The starting design is a 73-residue helical minibinder that lays its second helix across the target, the UPF0102 protein FK498_07185 from Elioraea, with its third helix alongside.

Target sequence: MQLKRVRQPPSRPDEDGTPRRRAERYGRHAEALCARALEAEGFAVLARRRRTAAGELDLVARRGDLTVIVEVKARGRAAEAAETVSPRQRARLLAAAEALMAEEPGWFGAGLRFDVMVVGRDGTLRRIADAFRAGD

Starting binder sequence: MYERLKGEAEALLAELERVAKSPESREAFRALRGQFQVFETLMGLKGEPTEADIERLRRHIASLREAIARARQ

Folding the sequences together gives this model.
């Protein structure tokens, strides 16, 4: 996917209201960019912000037999530190995936992968495919 | 005993692949193979299996045996 002009800095405070509202809008924008990038690679985005019995998943997408669960990280100066998934976050994502399999078995074929997508403040996207493999 | 059950599931999948001839039994084989592959991916990411994981594997084995029996009718 071509990067678009979404890289402009956050709006002035008086346009966006509180810092919390700006962070929420930025997070939704980052998720939309990631969803569009996945679609450009041939994935169907099955859900955004999917609540499961064991937690919420940012994006769930599928291409053929492969289902990818994507954690979206919207970062500025700390992008490298934010690209890692803590042991606690990993456990949460695995539990949510298991719950999702029980709730939506038709969303899964033969493959499952967990990716991290990092969205920089300039709108650039980085994907860490298969972020949970042993030795990562 | 997780490894023993995993080996049993693999053997039952191979058996189901051999005996599933009808379109219906072939579809059942593909679904059960896919479920096992996703299960294995999750186990590879989790570390030690829990009691719930072992029970899920036992249920999968039962489903495989049922599918084999139906394919042989």
């Amino acid at each position: 996917m071509q990067l678009k002009r979404v890289r402009q800095p956050p709006s002035r405070p008086d346009e966006d209201g509180t810092p919390r509202r700006r962070a929420e809008r930025y997070g939704r924008h980052a998720e939309a960019l990631c969803a569009r990038a996945l679609e450009a690679e041939g994935f169907a985005v099955l859900a955004r912000r999917r609540r499961t019995a064991a937690g919420e998943l940012d994006l769930v997408a599928r291409r053929g037999d492969l289902t990818v669960i994507v954690e979206v990280k919207a970062r500025g100066r700390a992008a490298e530190a934010a690209e890692t998934v803590s042991p606690r976050q990993r456990a949460r994502l695995l539990a949510a995936a298991e719950a999702l399999m029980a709730e939506e078995p038709g969303w899964f074929g033969a493959g499952l992968r967990f990716d991290v997508m990092v969205v920089g403040r300039d709108g650039t996207l980085r994907r860490i495919a298969d972020a949970f493999r042993a030795g990562d | 005993m997780y490894e023993r059950l995993k080996g049993e599931a693999e053997a039952l999948l191979a058996e189901l692949e051999r005996v599933a001839k009808s379109p219906e039994s072939r579809e059942a084989f593909r679904a059960l193979r896919g479920q096992f592959q996703v299960f294995e991916t999750l186990m590879g990411l989790k570390g030690e299996p829990t009691e719930a994981d072992i029970e899920r594997l036992r249920r999968h084995i039962a489903s495989l045996r049922e599918a084999i029996a139906r394919a042989r009718q």

Along helix 2, the binder's V38, L42 and L45 cover a largely nonpolar target surface that includes L94, M101, L112, F114 and F132. The binder's K46, D53 and R56 gather around the target's E98. Each variant is compared with the parent, meaning the best design so far. All structures and binding effects described here are computed, and only experiments could confirm them.

What happens with G34E? In the parent, this helix 2 glycine just grazes the target's G109 and A110.

Result: Predicted binding is reduced. The variant has no reliable pose, so its contacts cannot be read. A charged side chain may be hard to accommodate so near the target's loop.

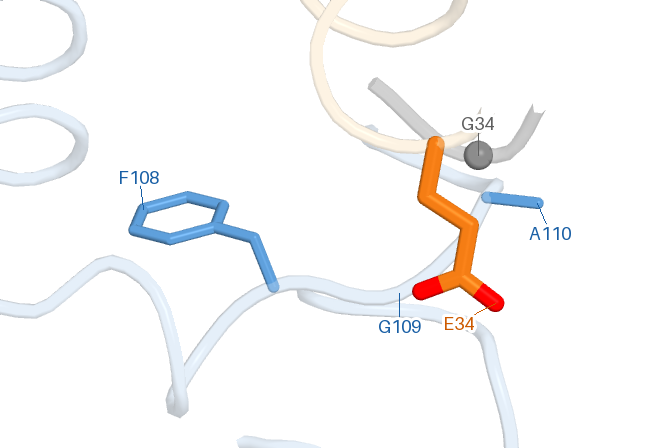
G34E beside target F108, G109 and A110, with the old side chain in gray, the new one in orange and target residues in blue. In every panel, a dashed line is a polar contact in that particular model; only those that persist from model to model count as bonds in the text.

How does R56F fare, given that this helix 3 arginine forms a salt bridge with the target's E98?

Result: The variant outperforms the parent in silico, and R56F is carried forward. F56 rests against target M101, while binder V38 gains contact with target F108 and binder L45 with target R133. Covering a methionine with an aromatic ring is probably worth more here than the salt bridge, whose charges water can also satisfy.

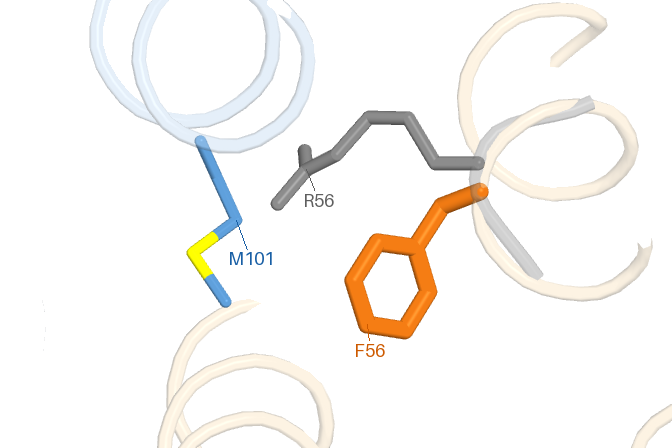
R56F with target M101, the old binder superimposed on the new pose.

What does L45Q do? The binder's L45 makes a backbone hydrogen bond to target R90 and nestles among target L94, F114, F132, R133 and A134.

Result: The substitution is predicted to be very harmful, and no dependable binding pose emerges. Glutamine is close to leucine in size, so the likely problem is a polar amide in mostly nonpolar surroundings.

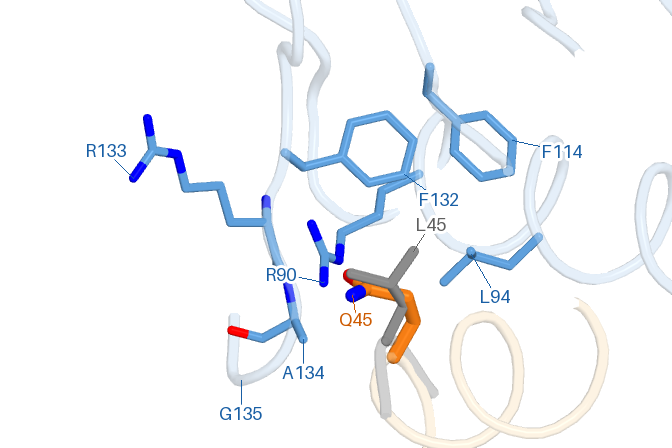
L45Q among target R90, L94, F114 and F132.

What about G34Y, which puts an aromatic ring where the binder's glycine lightly touches target G109 and A110?

Result: This variant comes out far behind in the prediction and cannot be placed on the target with confidence. Glutamate and tyrosine differ greatly in chemistry but both add bulk, which suggests that position 34 has little room.

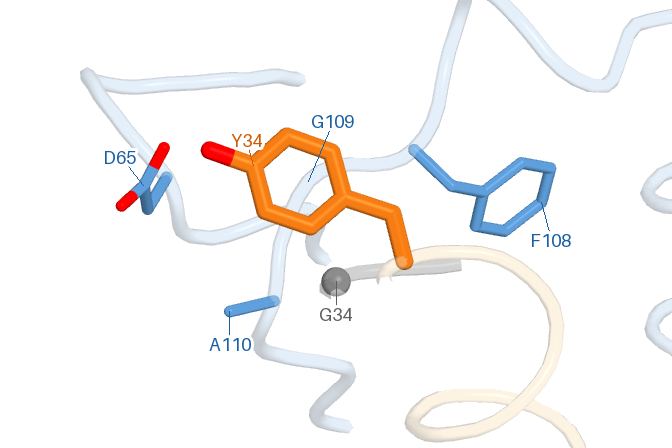
G34Y near target D65, F108, G109 and A110.

How does F56E compare, with a carboxylate replacing the binder's ring that lies on target M101?

Result: It is predicted to weaken binding, so F56 stays. E56 makes no lasting contact with the target, and binder L45 loses touch with target R133. The loss of nonpolar packing is the simplest explanation, and another negative charge in the neighborhood of target E98 may add to it.

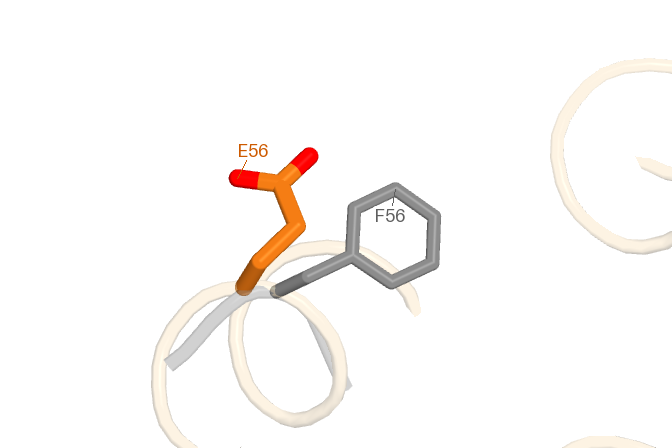
F56E with the old binder superimposed on the new pose and no target residue near enough to draw.

What follows from L45V? A smaller hydrophobic residue replaces the leucine that meets target L94, F114, F132, R133 and A134 and has a backbone hydrogen bond to target R90.

Result: Predicted binding is greatly reduced, and the pose becomes uncertain. Nonpolar character alone seems insufficient. Valine is shorter and branches next to the backbone, so it may lack leucine's reach and suit the helix less well.

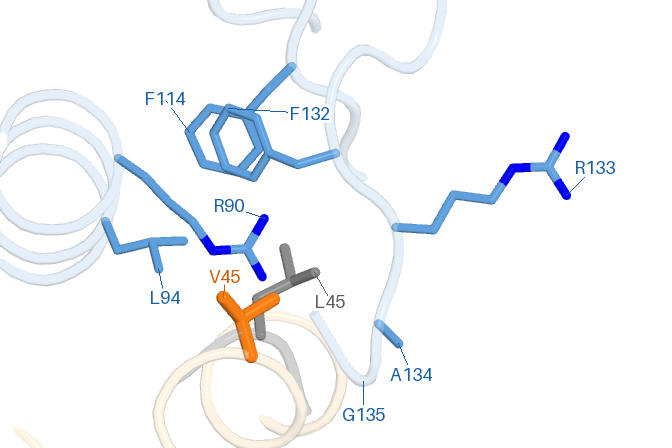
L45V with target R90, L94, F114 and F132.

What is the effect of Q37V, at a helix 2 position that only brushes the target's A110?

Result: The variant underperforms in silico. V37 touches target A110 just as lightly, but its binder neighbor V38 loses contact with target A110 and G111. A beta-branched residue here may disturb how this turn of the helix meets the target's loop.

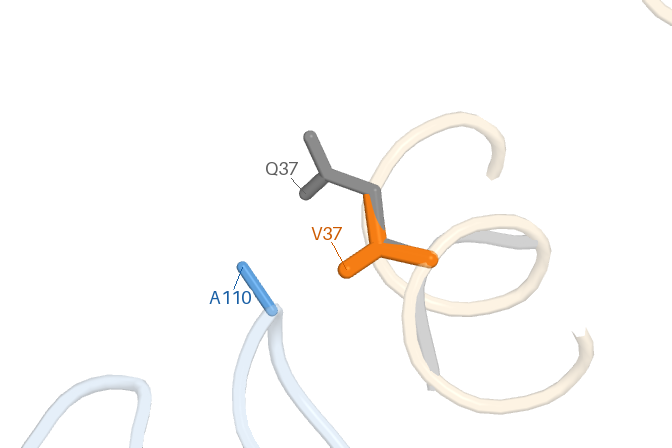
Q37V next to target A110.

What happens when V38A trims a binder side chain that contacts target M101, F108, A110, G111 and L112?

Result: The variant comes out far ahead in the prediction and becomes the parent, now carrying R56F+V38A. A38 itself keeps only target F108, but binder T41 now reaches target L112, and binder L42 gains contact with target M101. The valine may have acted as a wedge, with alanine letting the rest of the helix settle. A residue can touch many neighbors and still fit poorly.

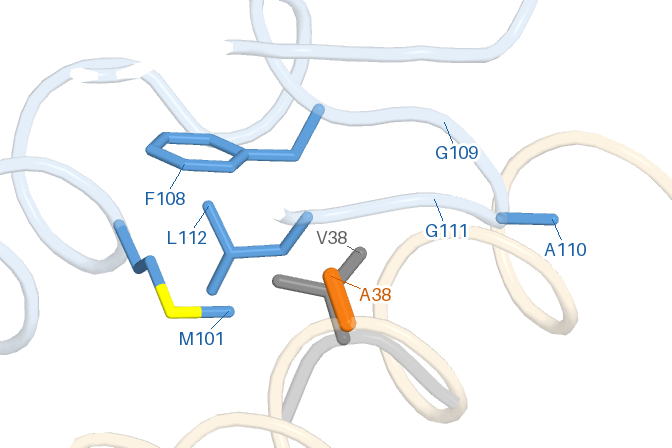
V38A against target M101 and the stretch from F108 to L112.

How does this parent respond to L45A? Here the binder's leucine lies against target L94, F114 and F132, with the backbone hydrogen bond to target R90.

Result: The substitution is predicted to weaken binding sharply. A45 retains the hydrogen bond and the contact with target L94 but loses both phenylalanines. A methyl group probably leaves empty the space that leucine fills.

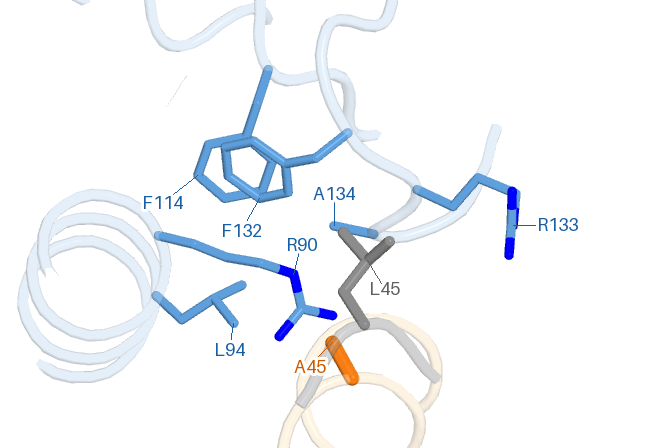
L45A facing target R90, L94, F114 and F132.

What does T50S change, in a binder loop where threonine hydrogen-bonds to the target's E98?

Result: Predicted binding is essentially unchanged, and the parent keeps T50. Serine makes the same hydrogen bond, so threonine's extra methyl group appears to contribute little.

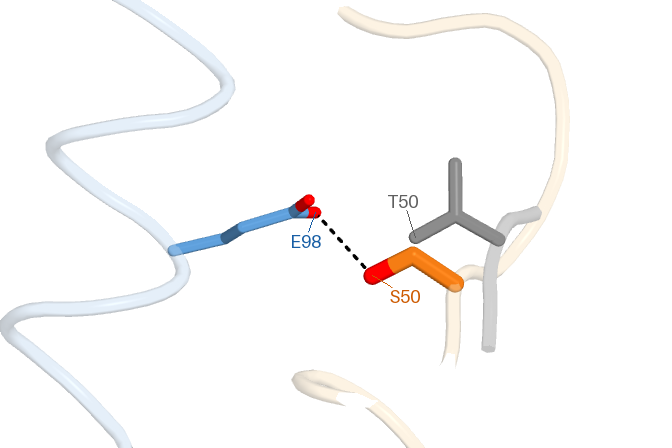
T50S beside target E98.

What about Q37E, which puts a negative charge where the binder's glutamine now rests on target A110?

Result: The substitution is predicted to be harmless, though it brings no clear gain and is not kept. E37 still leans on target A110. Glutamate preserves glutamine's shape, whereas valine, tried on an earlier parent, does not, so shape may matter more than charge here.

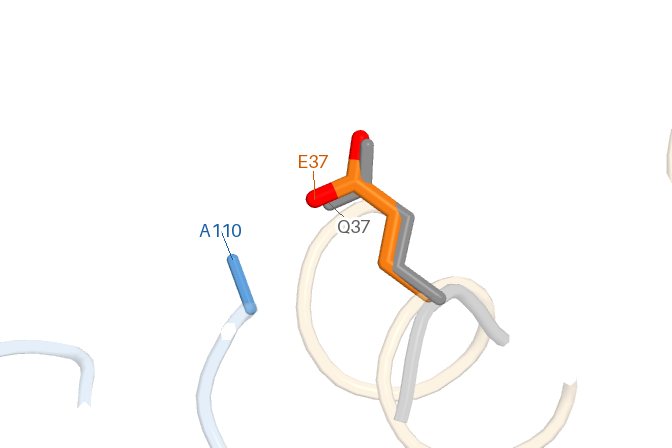
Q37E alongside target A110.

How does L42R fare? This helix 2 leucine sits against the target's L94, A97, E98 and M101.

Result: The variant underperforms by a wide margin in silico. R42 keeps contact with target M101 and hydrogen-bonds to the backbone of target F108 and G109, but the pose shifts. Binder A38 loses target F108, and binder L45 loses both target F132 and its hydrogen bond to target R90. The charged group apparently finds polar partners at the expense of the surrounding fit.

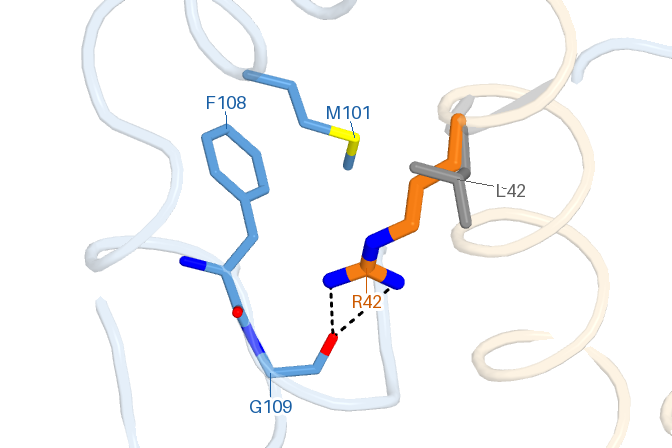
L42R with target M101, F108 and G109, the old binder superimposed on the new pose.

What does L45V do now that the parent carries A38? The leucine it replaces touches target L94, F114 and F132 and makes the backbone hydrogen bond to target R90.

Result: Once more, predicted binding is greatly reduced. This time there is a pose to inspect, in which V45 holds on to target R90, L94 and F132 but misses F114. Alanine loses that contact too, which supports the idea that position 45 needs enough length to reach the ring.

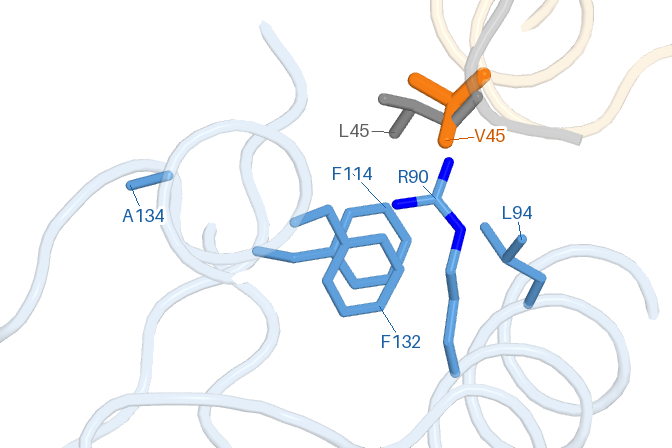
L45V amid target R90, L94, F114, F132 and A134.

What comes of K46W, where the binder's lysine lies along target E98 and forms a salt bridge with it?

Result: It is predicted to be very harmful, leaving no trustworthy pose. Tryptophan removes the positive charge and adds a large, rigid ring. Either could be responsible, and this variant cannot separate the two.

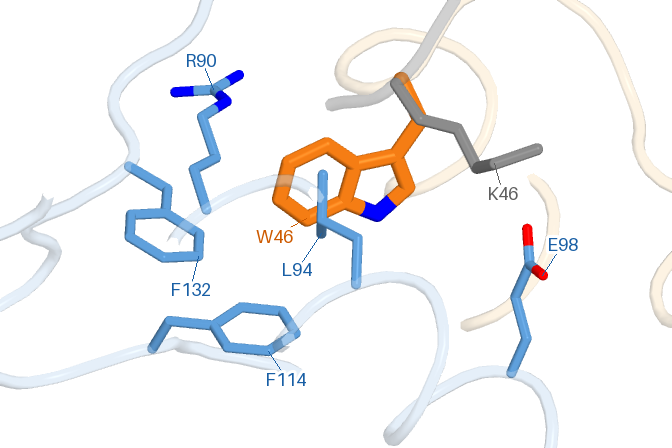
K46W near target R90, L94, E98, F114 and F132.

How does D53S compare? This helix 3 aspartate presses against the target's E98, which carries the same charge.

Result: Predicted binding is improved, and D53S joins the parent. S53 hydrogen-bonds to target E98, including through a backbone bond, while binder L45 gains contact with target A134 and binder K46 with target L94. The likely benefit is that a small hydrogen-bonding partner replaces a repelling charge.

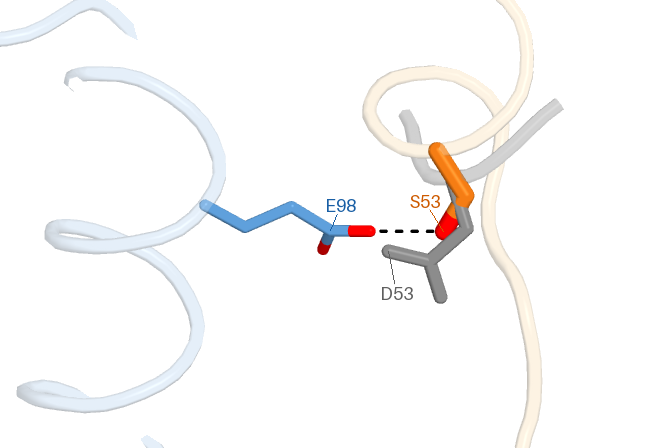
D53S next to target E98.

What is the effect of A9V, at a helix 1 position with no persistent target contact?

Result: The variant comes out about level in the prediction, so A9 stays. V9 does not engage the target either, and the binder seems to tolerate the extra bulk away from the interface.

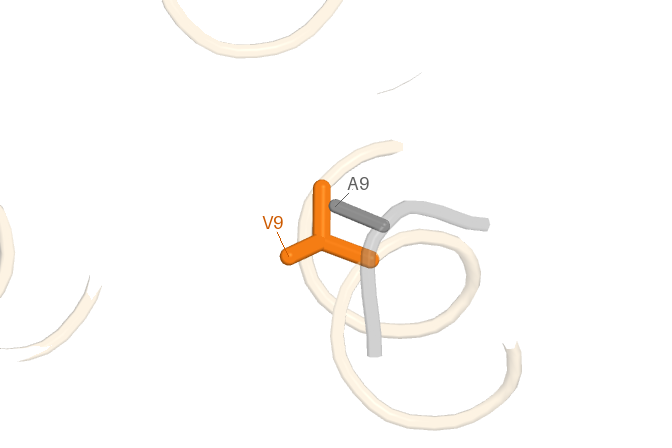
A9V, with no target residue close enough to be shown.

What happens with A38P, which puts proline in place of the helix 2 alanine that touches target F108?

Result: The substitution is predicted to weaken binding greatly. P38 contacts target G109, A110 and L112 instead, while binder F39 loses target M101 and binder L45 loses target A134. Like valine, proline may crowd this spot. It also lacks the backbone amide hydrogen that a helix relies on, so it may distort helix 2.

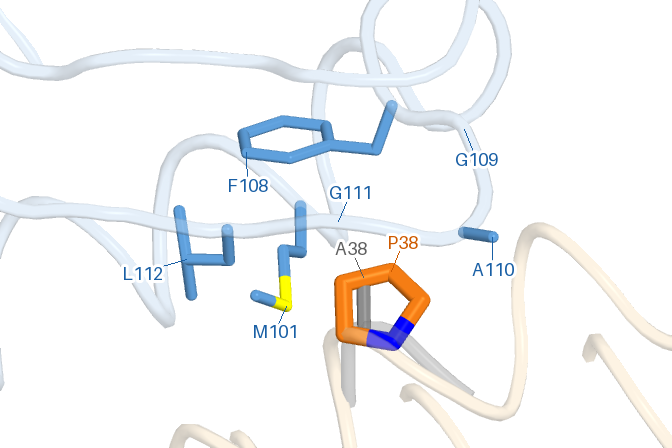
A38P against target M101 and residues F108 to L112.

The best design of the series is V38A+D53S+R56F, which far outperforms the starting design in silico and has a confidently predicted interface.

Its sequence: MYERLKGEAEALLAELERVAKSPESREAFRALRGQFQAFETLMGLKGEPTEASIEFLRRHIASLREAIARARQ

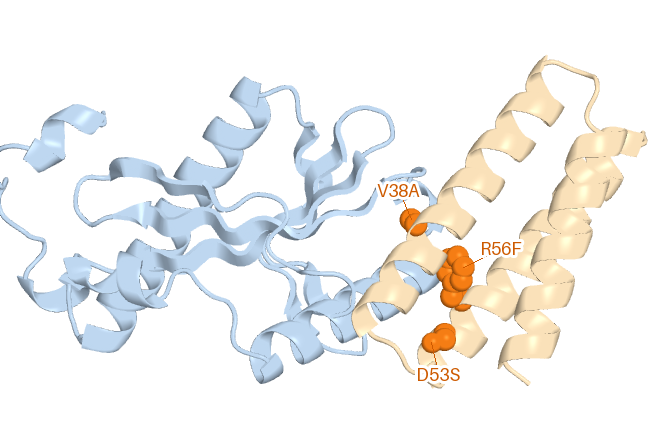
The final complex, with the target in pale blue, the binder in pale orange and the side chains that differ from the start as orange spheres.

So what does this target want from a binder? The predictions favor a helix with leucines at binder positions 42 and 45, which together cover the target's L94, M101, L112, F114 and F132. Shorter or polar side chains at 45 and arginine at 42 are strongly disfavored. Where the helix passes the target's F108 to A110 loop, the predictions favor small binder residues, glycine at 34 and alanine at 38, and argue against added bulk at either or proline at 38. Binder position 37 accepts glutamine or glutamate, while valine fares worse.

Around the target's E98, the predictions favor complementary polar groups on the binder: lysine at 46 over tryptophan, a hydroxyl from threonine or serine at 50, and serine over a like-charged aspartate at 53. Just beyond, they favor phenylalanine at binder position 56, lying on the target's M101 and A102, over either charged residue tried there.